Biochemist: The surface this nanobody covers is a helix and the neighbouring loop and strands of a bacterial glycinamide ribonucleotide synthetase. Numbering is sequential along each chain, not by an antibody scheme.

The target: MKFKDNYCVGVVMASGGYPGRYEKGLPVEGLMKAQTEGRLVFHAGTETKDGKVVTSGGRVLTVCALADNLQDAIASAYEGVEKISFDNAHFRKDIAARASRRKFKLSRQV

The starting nanobody: QVQLVESGGGLVQPGGSLRLSCAASGITFTPLFMGWYRQAPGKQRELVARSRHDGRLKYADSVKGRFTISRDNDKSTVYLQMNSLKPEDTAVYYCNIRLVNLRSLQVPDSWGQGTQVTVSS

Modelled complex:
Amino acid sequence: MKFKDNYCVGVVMASGGYPGRYEKGLPVEGLMKAQTEGRLVFHAGTETKDGKVVTSGGRVLTVCALADNLQDAIASAYEGVEKISFDNAHFRKDIAARASRRKFKLSRQV
Amino acid sequence: QVQLVESGGGLVQPGGSLRLSCAASGITFTPLFMGWYRQAPGKQRELVARSRHDGRLKYADSVKGRFTISRDNDKSTVYLQMNSLKPEDTAVYYCNIRLVNLRSLQVPDSWGQGTQVTVSS
Repeated sequence: MKFKDNYCVGVVMASGGYPGRYEKGLPVEGLMKAQTEGRLVFHAGTETKDGKVVTSGGRVLTVCALADNLQDAIASAYEGVEKISFDNAHFRKDIAARASRRKFKLSRQV
Repeated sequence: QVQLVESGGGLVQPGGSLRLSCAASGITFTPLFMGWYRQAPGKQRELVARSRHDGRLKYADSVKGRFTISRDNDKSTVYLQMNSLKPEDTAVYYCNIRLVNLRSLQVPDSWGQGTQVTVSS
């Protein structure tokens, strides 16, 4: 199969107060809802505690979205961020994440 | 530099209707989302309705079937038609636009001043 999506956009979600003081161990909800419609969630500062995902660092996770054009990829990434919650969650309002304009080989099976 | 001017708020009785308008000017980046949020006293601001640049719509569960977001043909104005209003809809309603600069990858947003909606007998 040839490429289907030409853009990947990531949005970092961070603990409130980072890079200053911030709380850890905050429950993270909505991860499965965010990982729909071609989105992926890449964990950074998370850990599992009692079977639940909790925050464990300043940079908590990145929501990545794939789409045929840049505007759709950006929109889908922020829609994914909206589905994720943890106390004092913060996300960047500039896409410092490197939106790729390169072709992707798509189709990964887990 | 983006300016948002809301209008259409006011006092209505339960079961009444209002139509909110948000006129936008000074838009220099591509619109990504346009929509309405509300904030009641002592509560956090919440999404009410949002239009995505490709026409997809999202509504809060509490307003589905009663509120309708729409835009005019030039897409400089967004509307919120509010029907079957309830006391719990009482809040300040804010227009919000999120833009994207596709060259710099900045995604700034802008907020209006807000318009009061009061549903009371």

Structural biologist: The structures are computed, and so is every verdict on whether binding rises, falls or holds; nothing is measured. All mutations are in the binder, each mutant being built on and compared with the best so far, the working design.

Biochemist: In CDR3, Leu102 rests against target Leu70, and Leu105 hydrogen-bonds backbone to backbone with target Ile95. Would Leu102Ile/Leu105Gly make the complex more or less stable?

Structural biologist: Less stable, by prediction, with no reliable pose. Glycine can still make backbone bonds, but may leave the loop too flexible.

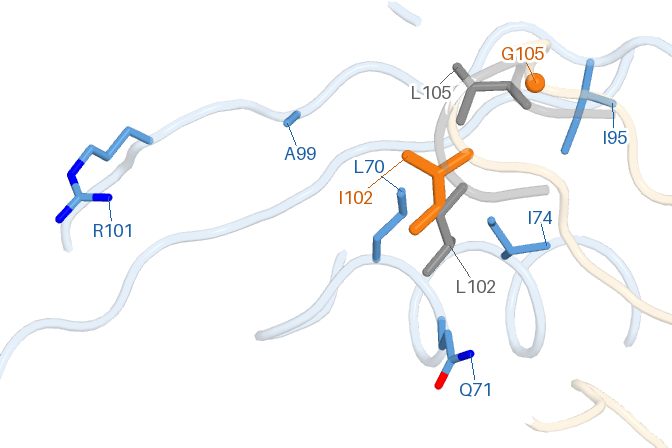
Leu102Ile/Leu105Gly near target Leu70 and Ile95, with old side chains gray, new ones orange and target residues blue. Only one of the repeated predictions is pictured each time, with dashes for its possible hydrogen bonds; the text goes by what most predictions agree on, which may be fewer bonds.

Biochemist: Thr30 in CDR1 grazes target Gln71, and Arg98 in CDR3 sits near the like-charged target Lys93. Is Thr30Asp/Arg98Asp a stronger binder, weaker, or unchanged?

Structural biologist: Much weaker, the prediction says, and its placement is uncertain. Removing a repulsion looks attractive, so the contacts don't explain this.

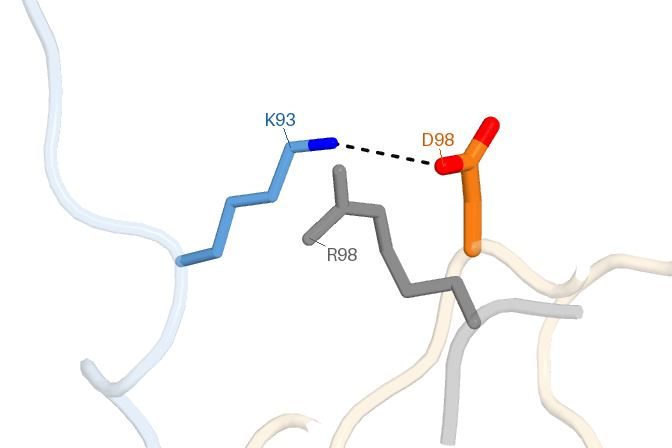
Arg98Asp beside target Lys93.

Biochemist: Phe33 in CDR1 covers target Ala75 and Glu79. Val107 in CDR3 touches target Tyr78 and Ile95 and pairs with the Lys93 backbone. Does Phe33Leu/Val107Ile bind more or less avidly?

Structural biologist: Far less avidly in the model, without a settled pose. Perhaps leucine cannot replace the ring's broad face against the helix.

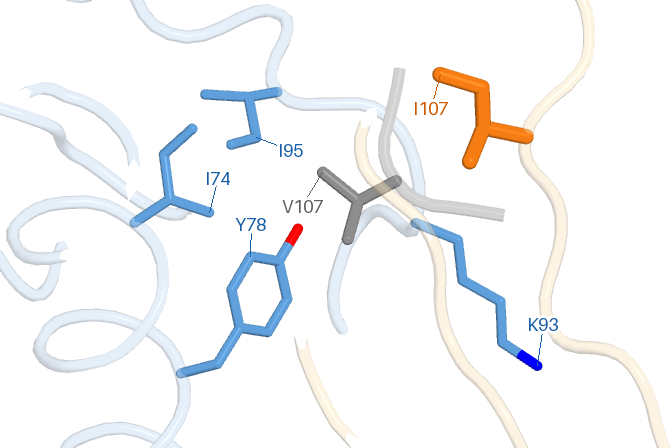
Val107Ile, overlaid on the working design's pose, near target Tyr78 and Ile95.

Biochemist: Leu32 in CDR1 lies against target Gln71, Ile74 and Ala75. Which way does affinity move with Leu32Ile/Leu105Glu, which also alters the partner of target Ile95?

Structural biologist: Sharply downward, as computed, and no dependable complex emerges. Isoleucine branches nearer the backbone and may fit poorly, or glutamate may be unwelcome beside a hydrophobic residue.

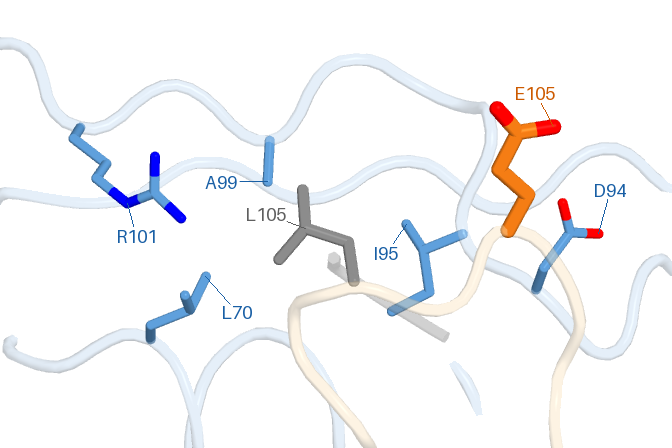
Leu105Glu, overlaid on the working design's pose, near target Leu70 and Ile95.

Biochemist: In CDR2, Arg50 forms a salt bridge with target Glu82, while Asp54 sits near target Asp72. Pro108 in CDR3 brushes target Lys93. How does Arg50Leu/Asp54Asn/Pro108Leu stack up against the working design?

Structural biologist: Far behind in predicted binding, with an unresolved pose. Losing the salt bridge may outweigh any relief of repulsion.

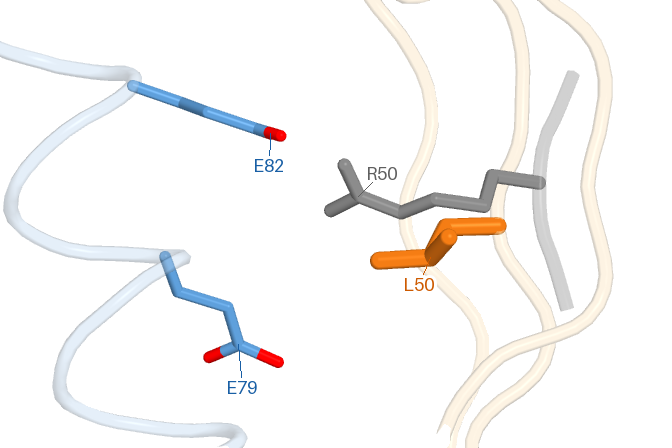
Arg50Leu near target Glu79 and Glu82.

Biochemist: Arg52 in CDR2 bridges target Asp72 and Glu79 across Ala75. Leu32Val/Arg52Lys/Leu105Phe changes it along with the leucines at target Ile74 and Ile95. What is the direction for binding?

Structural biologist: Steeply downward in the prediction, with no trustworthy pose. Lysine keeps the charge but lacks arginine's broad hydrogen-bonding head, and valine shortens a hydrophobic contact. Either could matter.

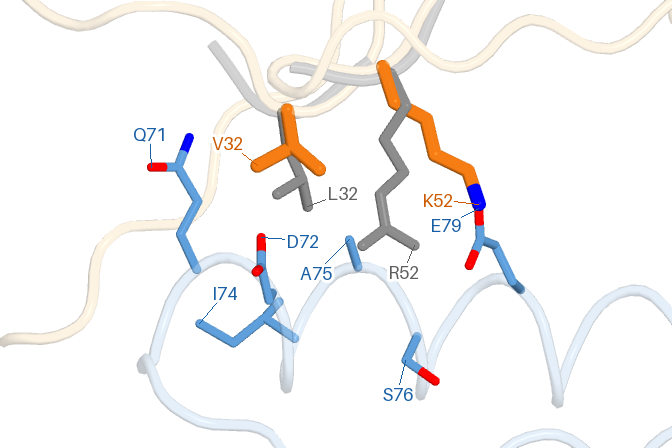
Arg52Lys and Leu32Val, overlaid on the working design's pose, near target Asp72, Ile74 and Glu79.

Biochemist: Thr30 skims target Gln71, Pro31 bonds to it through its backbone, and Val107 meets target Tyr78 and Ile95. Is the complex more or less stable with Thr30Asn/Pro31Val/Val107Met?

Structural biologist: More stable, as modelled, so this becomes the working design. Asn30 settles against target Gln71, and Val31 keeps the backbone bond. Met107 additionally reaches target Ile74, Asp94 and Ala96, its backbone now pairing with Asp94. Binder Arg98 and Leu105 bond to the backbone of target Lys93 and Ala96, respectively. Methionine's flexible reach may help, though the mutations share the credit.

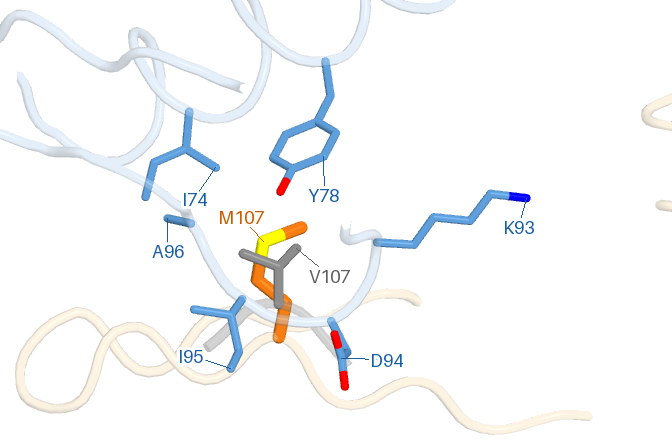
Val107Met among target Ile74, Tyr78, Asp94, Ile95 and Ala96.

Biochemist: Leu32 still meets target Gln71, Ile74 and Ala75, and Leu102 now touches target Gln71 as well as Leu70. Stronger, weaker or no change for Leu32Phe/Leu102Ile?

Structural biologist: Predicted to be much weaker, with no clear docking. Both positions stay hydrophobic, which suggests that shape matters too.

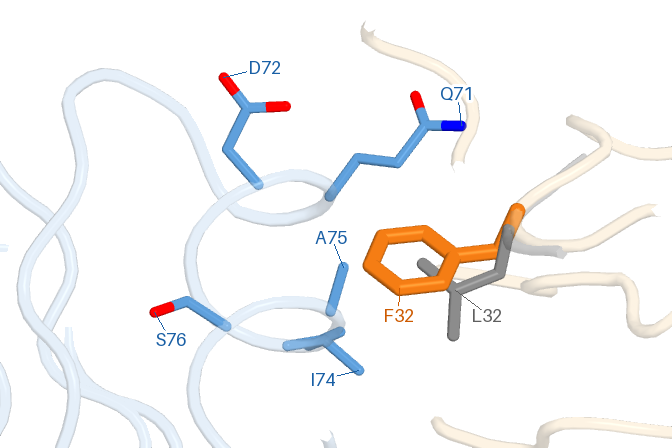
Leu32Phe, overlaid on the working design's pose, near target Gln71, Ile74 and Ala75.

Biochemist: Arg56 in CDR2 forms a salt bridge with target Glu37. Is binding more or less avid with Arg56Pro/Leu102Val, which also shortens the side chain at target Leu70?

Structural biologist: Much less avid, the model suggests, and the pose is doubtful. Proline removes the charge and constrains the backbone, while valine may fall short of the helix.

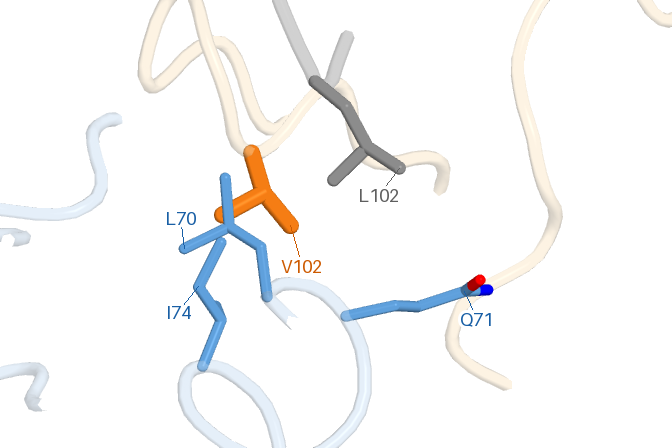
Leu102Val, overlaid on the working design's pose, near target Leu70 and Gln71.

Biochemist: Lys58, by CDR2, pairs with target Glu82, and Leu105 both touches and hydrogen-bonds to target Ala96. Where does affinity go with Lys58Arg/Leu105Gly?

Structural biologist: Predicted affinity falls a long way, with no convincing pose. Arginine preserves the charge, so I suspect the glycine, which removes a hydrophobic side chain.

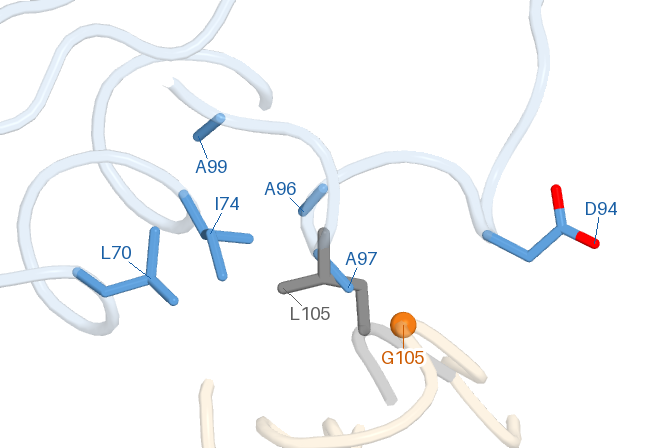
Leu105Gly near target Leu70 and Ala96.

Biochemist: Lys58Ser/Leu102Ile/Leu105Asn alters the contacts with target Glu82, Leu70 and Ala96 together. Ahead of the working design or behind?

Structural biologist: Far behind in computed binding, and not reliably placed. Giving up a salt bridge and making a hydrophobic contact polar could both cost something.

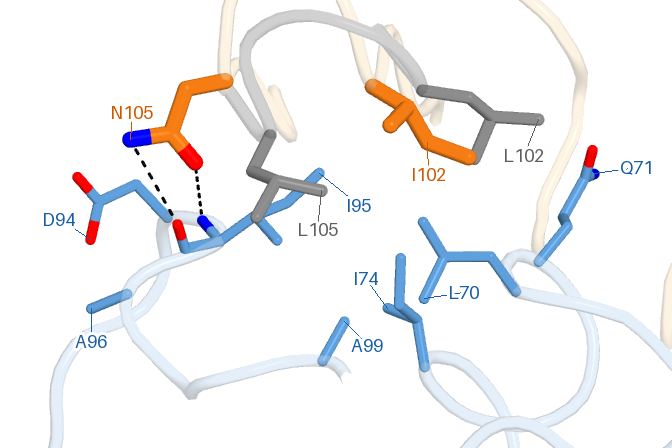
Leu105Asn and Leu102Ile near target Leu70, Ile95 and Ala96.

Biochemist: Val31's backbone bonds to target Gln71, and Arg98 bonds to the backbone of target Lys93. Does Val31Phe/Arg98Lys shift binding in either direction?

Structural biologist: No real change is predicted, so the working design stays. Phe31 keeps the bond, plausibly because it needs only the backbone. Lys98 makes no lasting contact. Binder Leu105 and Met107 lose their backbone pairing, while Leu105 gains contact with target Ile95, perhaps in compensation.

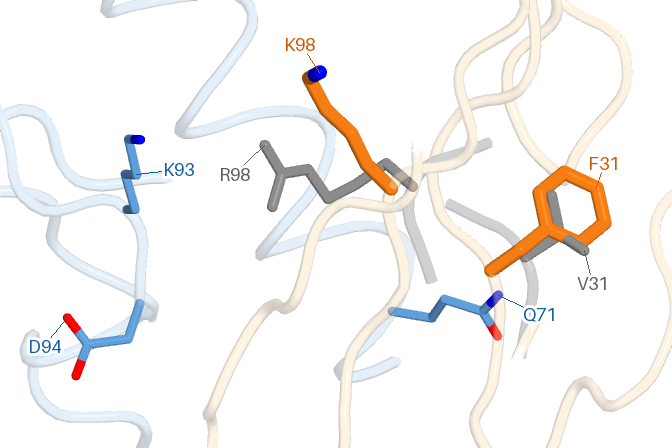
Val31Phe and Arg98Lys near target Gln71 and Lys93.

Biochemist: Would Val31Ser/Arg56Glu, changing the partners of target Gln71 and Glu37, stabilize or destabilize the complex?

Structural biologist: It is predicted to destabilize it greatly, leaving no credible pose. Serine could keep the backbone bond, so the likelier cause is an acid facing target Glu37.

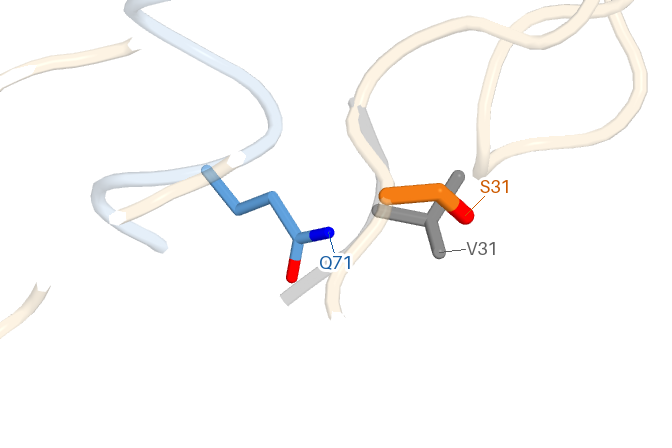
Val31Ser, overlaid on the working design's pose, beside target Gln71.

Biochemist: Asn30 touches target Gln71, and Met107 spans target Ile74, Tyr78 and Asp94 through Ala96. Is Asn30Thr/Met107Leu stronger, weaker or the same?

Structural biologist: Weaker, by prediction, so it is set aside. Both new residues keep the same partners, and the contacts don't account for the loss.

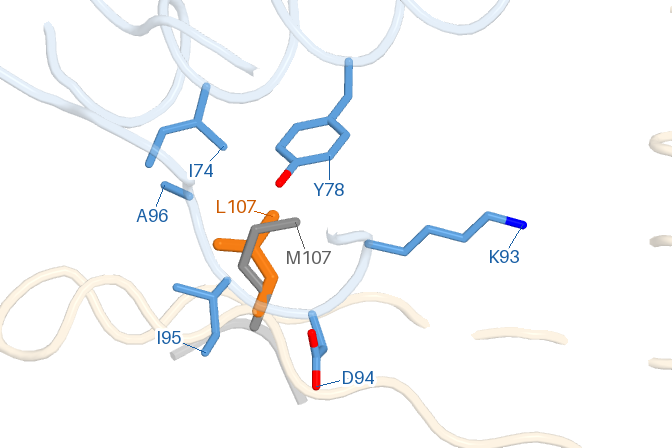
Met107Leu among target Ile74, Tyr78 and Ile95.

Biochemist: Asn30Tyr/Arg50Asn/Leu102Tyr replaces residues touching target Gln71, Glu82 and Leu70. More avid or less?

Structural biologist: Far less, as computed, with an indeterminate pose. A salt bridge goes again, and the tyrosines may crowd the start of the helix.

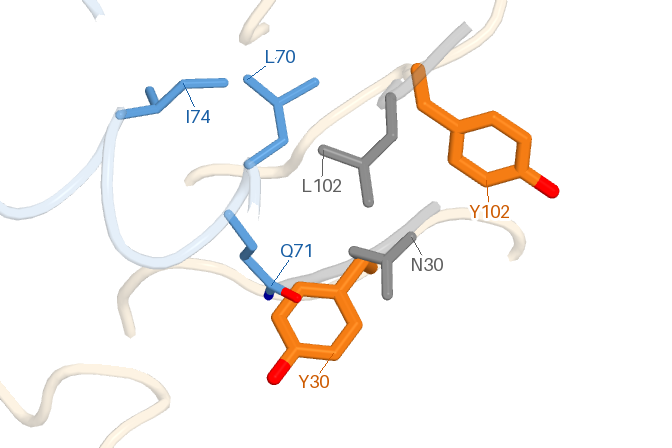
Asn30Tyr and Leu102Tyr, overlaid on the working design's pose, near target Leu70 and Gln71.

Biochemist: Neither Phe29 in CDR1 nor Pro108 holds a lasting contact with the target now. Which way does Phe29Asp/Pro108Ser move affinity?

Structural biologist: Upward in the prediction, making it the working design. The new residues make no steady contact either. Binder Arg50 gains a salt bridge to target Glu79, and Val100 meets target Ile74, although Lys58 approaches the like-charged target Lys83. Binder Leu32 leaves target Gln71, and Arg98 and Leu105 lose their bonds to target Lys93 and Ala96. The effect is presumably indirect, through loop shape.

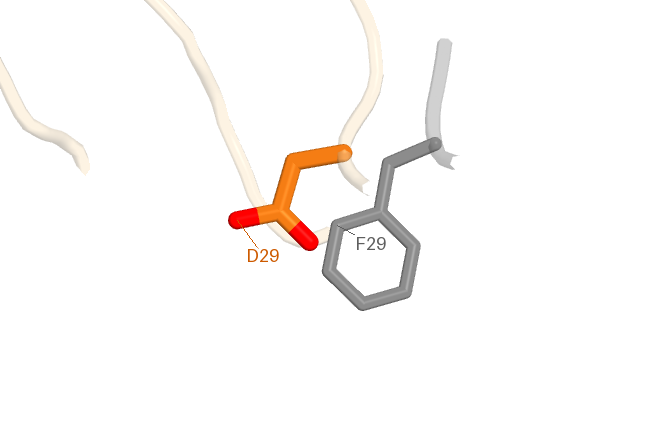
Phe29Asp, with no target residue close enough to draw.

Biochemist: Arg52 still bridges target Asp72 and Glu79, and Leu102 leans on target Leu70 and Gln71. How does Arg52Ser/Leu102Phe compare?

Structural biologist: Its modelled binding is far behind, with no secure pose. Serine cannot span those acids, and phenylalanine may be the wrong shape for leucine's place.

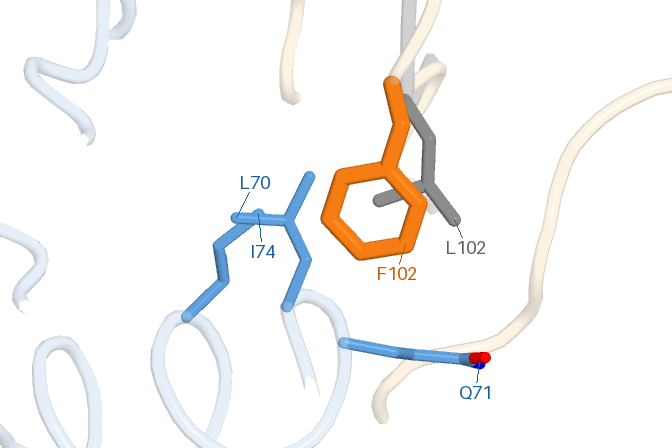
Leu102Phe, overlaid on the working design's pose, near target Leu70 and Gln71.

Biochemist: In CDR3, Ser104 has no steady contact, nor does Asp109, which originally paired with target Lys93. Does binding rise or fall with Ser104Arg/Asp109Glu?

Structural biologist: Predicted binding rises greatly, and both mutations are kept. Arg104 finds no stable partner, Glu109 only grazes target Lys93, and binder Gln106 loses contact with target Asp94. Glutamate's extra length may favor attraction to the lysine, but the contacts don't explain so large a gain.

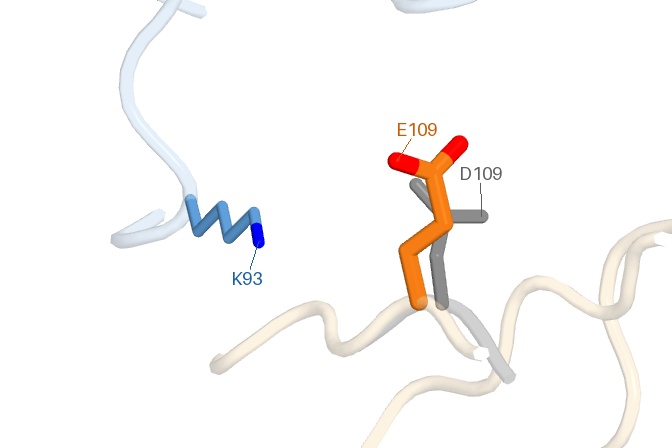
Ser104Arg/Asp109Glu, showing only Asp109Glu beside target Lys93.

Biochemist: Which design is best overall?

Structural biologist: That last one, with a confidently modelled interface and predicted binding far above the start. It carries Phe29Asp/Thr30Asn/Pro31Val/Ser104Arg/Val107Met/Pro108Ser/Asp109Glu.

Its sequence: QVQLVESGGGLVQPGGSLRLSCAASGITDNVLFMGWYRQAPGKQRELVARSRHDGRLKYADSVKGRFTISRDNDKSTVYLQMNSLKPEDTAVYYCNIRLVNLRRLQMSESWGQGTQVTVSS

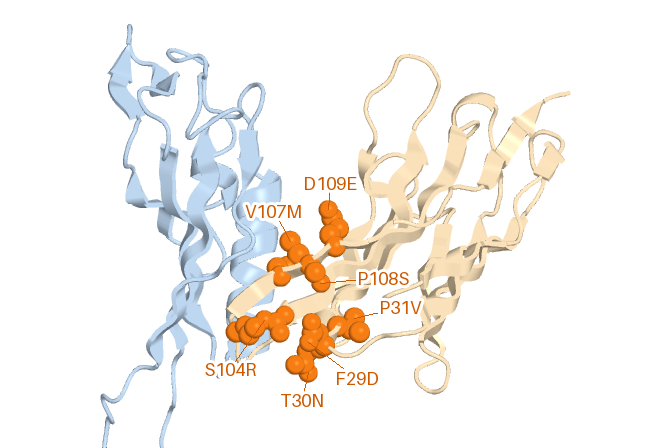
The final complex, target pale blue and binder pale orange, with side chains that differ from the start as orange spheres.

Biochemist: So what does this target want from a binder?

Structural biologist: The predictions favor hydrophobic side chains along its helix: binder Leu32, Phe33, Val100 and Leu102 against target Leu70, Ile74 and Ala75. Binder Leu105 and Met107 add hydrophobic contact and pair with the backbone of target Ile95 and Lys93, with the methionine against Tyr78 and Phe91. The target's acids call for arginines: binder Arg50 at Glu79 and Glu82, Arg52 at Asp72 and Glu79, and Arg56 at Glu37. Binder His53 hydrogen-bonds to target Asp72, while position 31 contributes its backbone and tolerates valine or phenylalanine.

Mutations always come in groups here, so individual blame is uncertain. Still, the predictions favor exploring the loop positions around this core and argue against removing those arginines or replacing binder Leu32, Leu102 or Leu105, even with similar hydrophobic residues.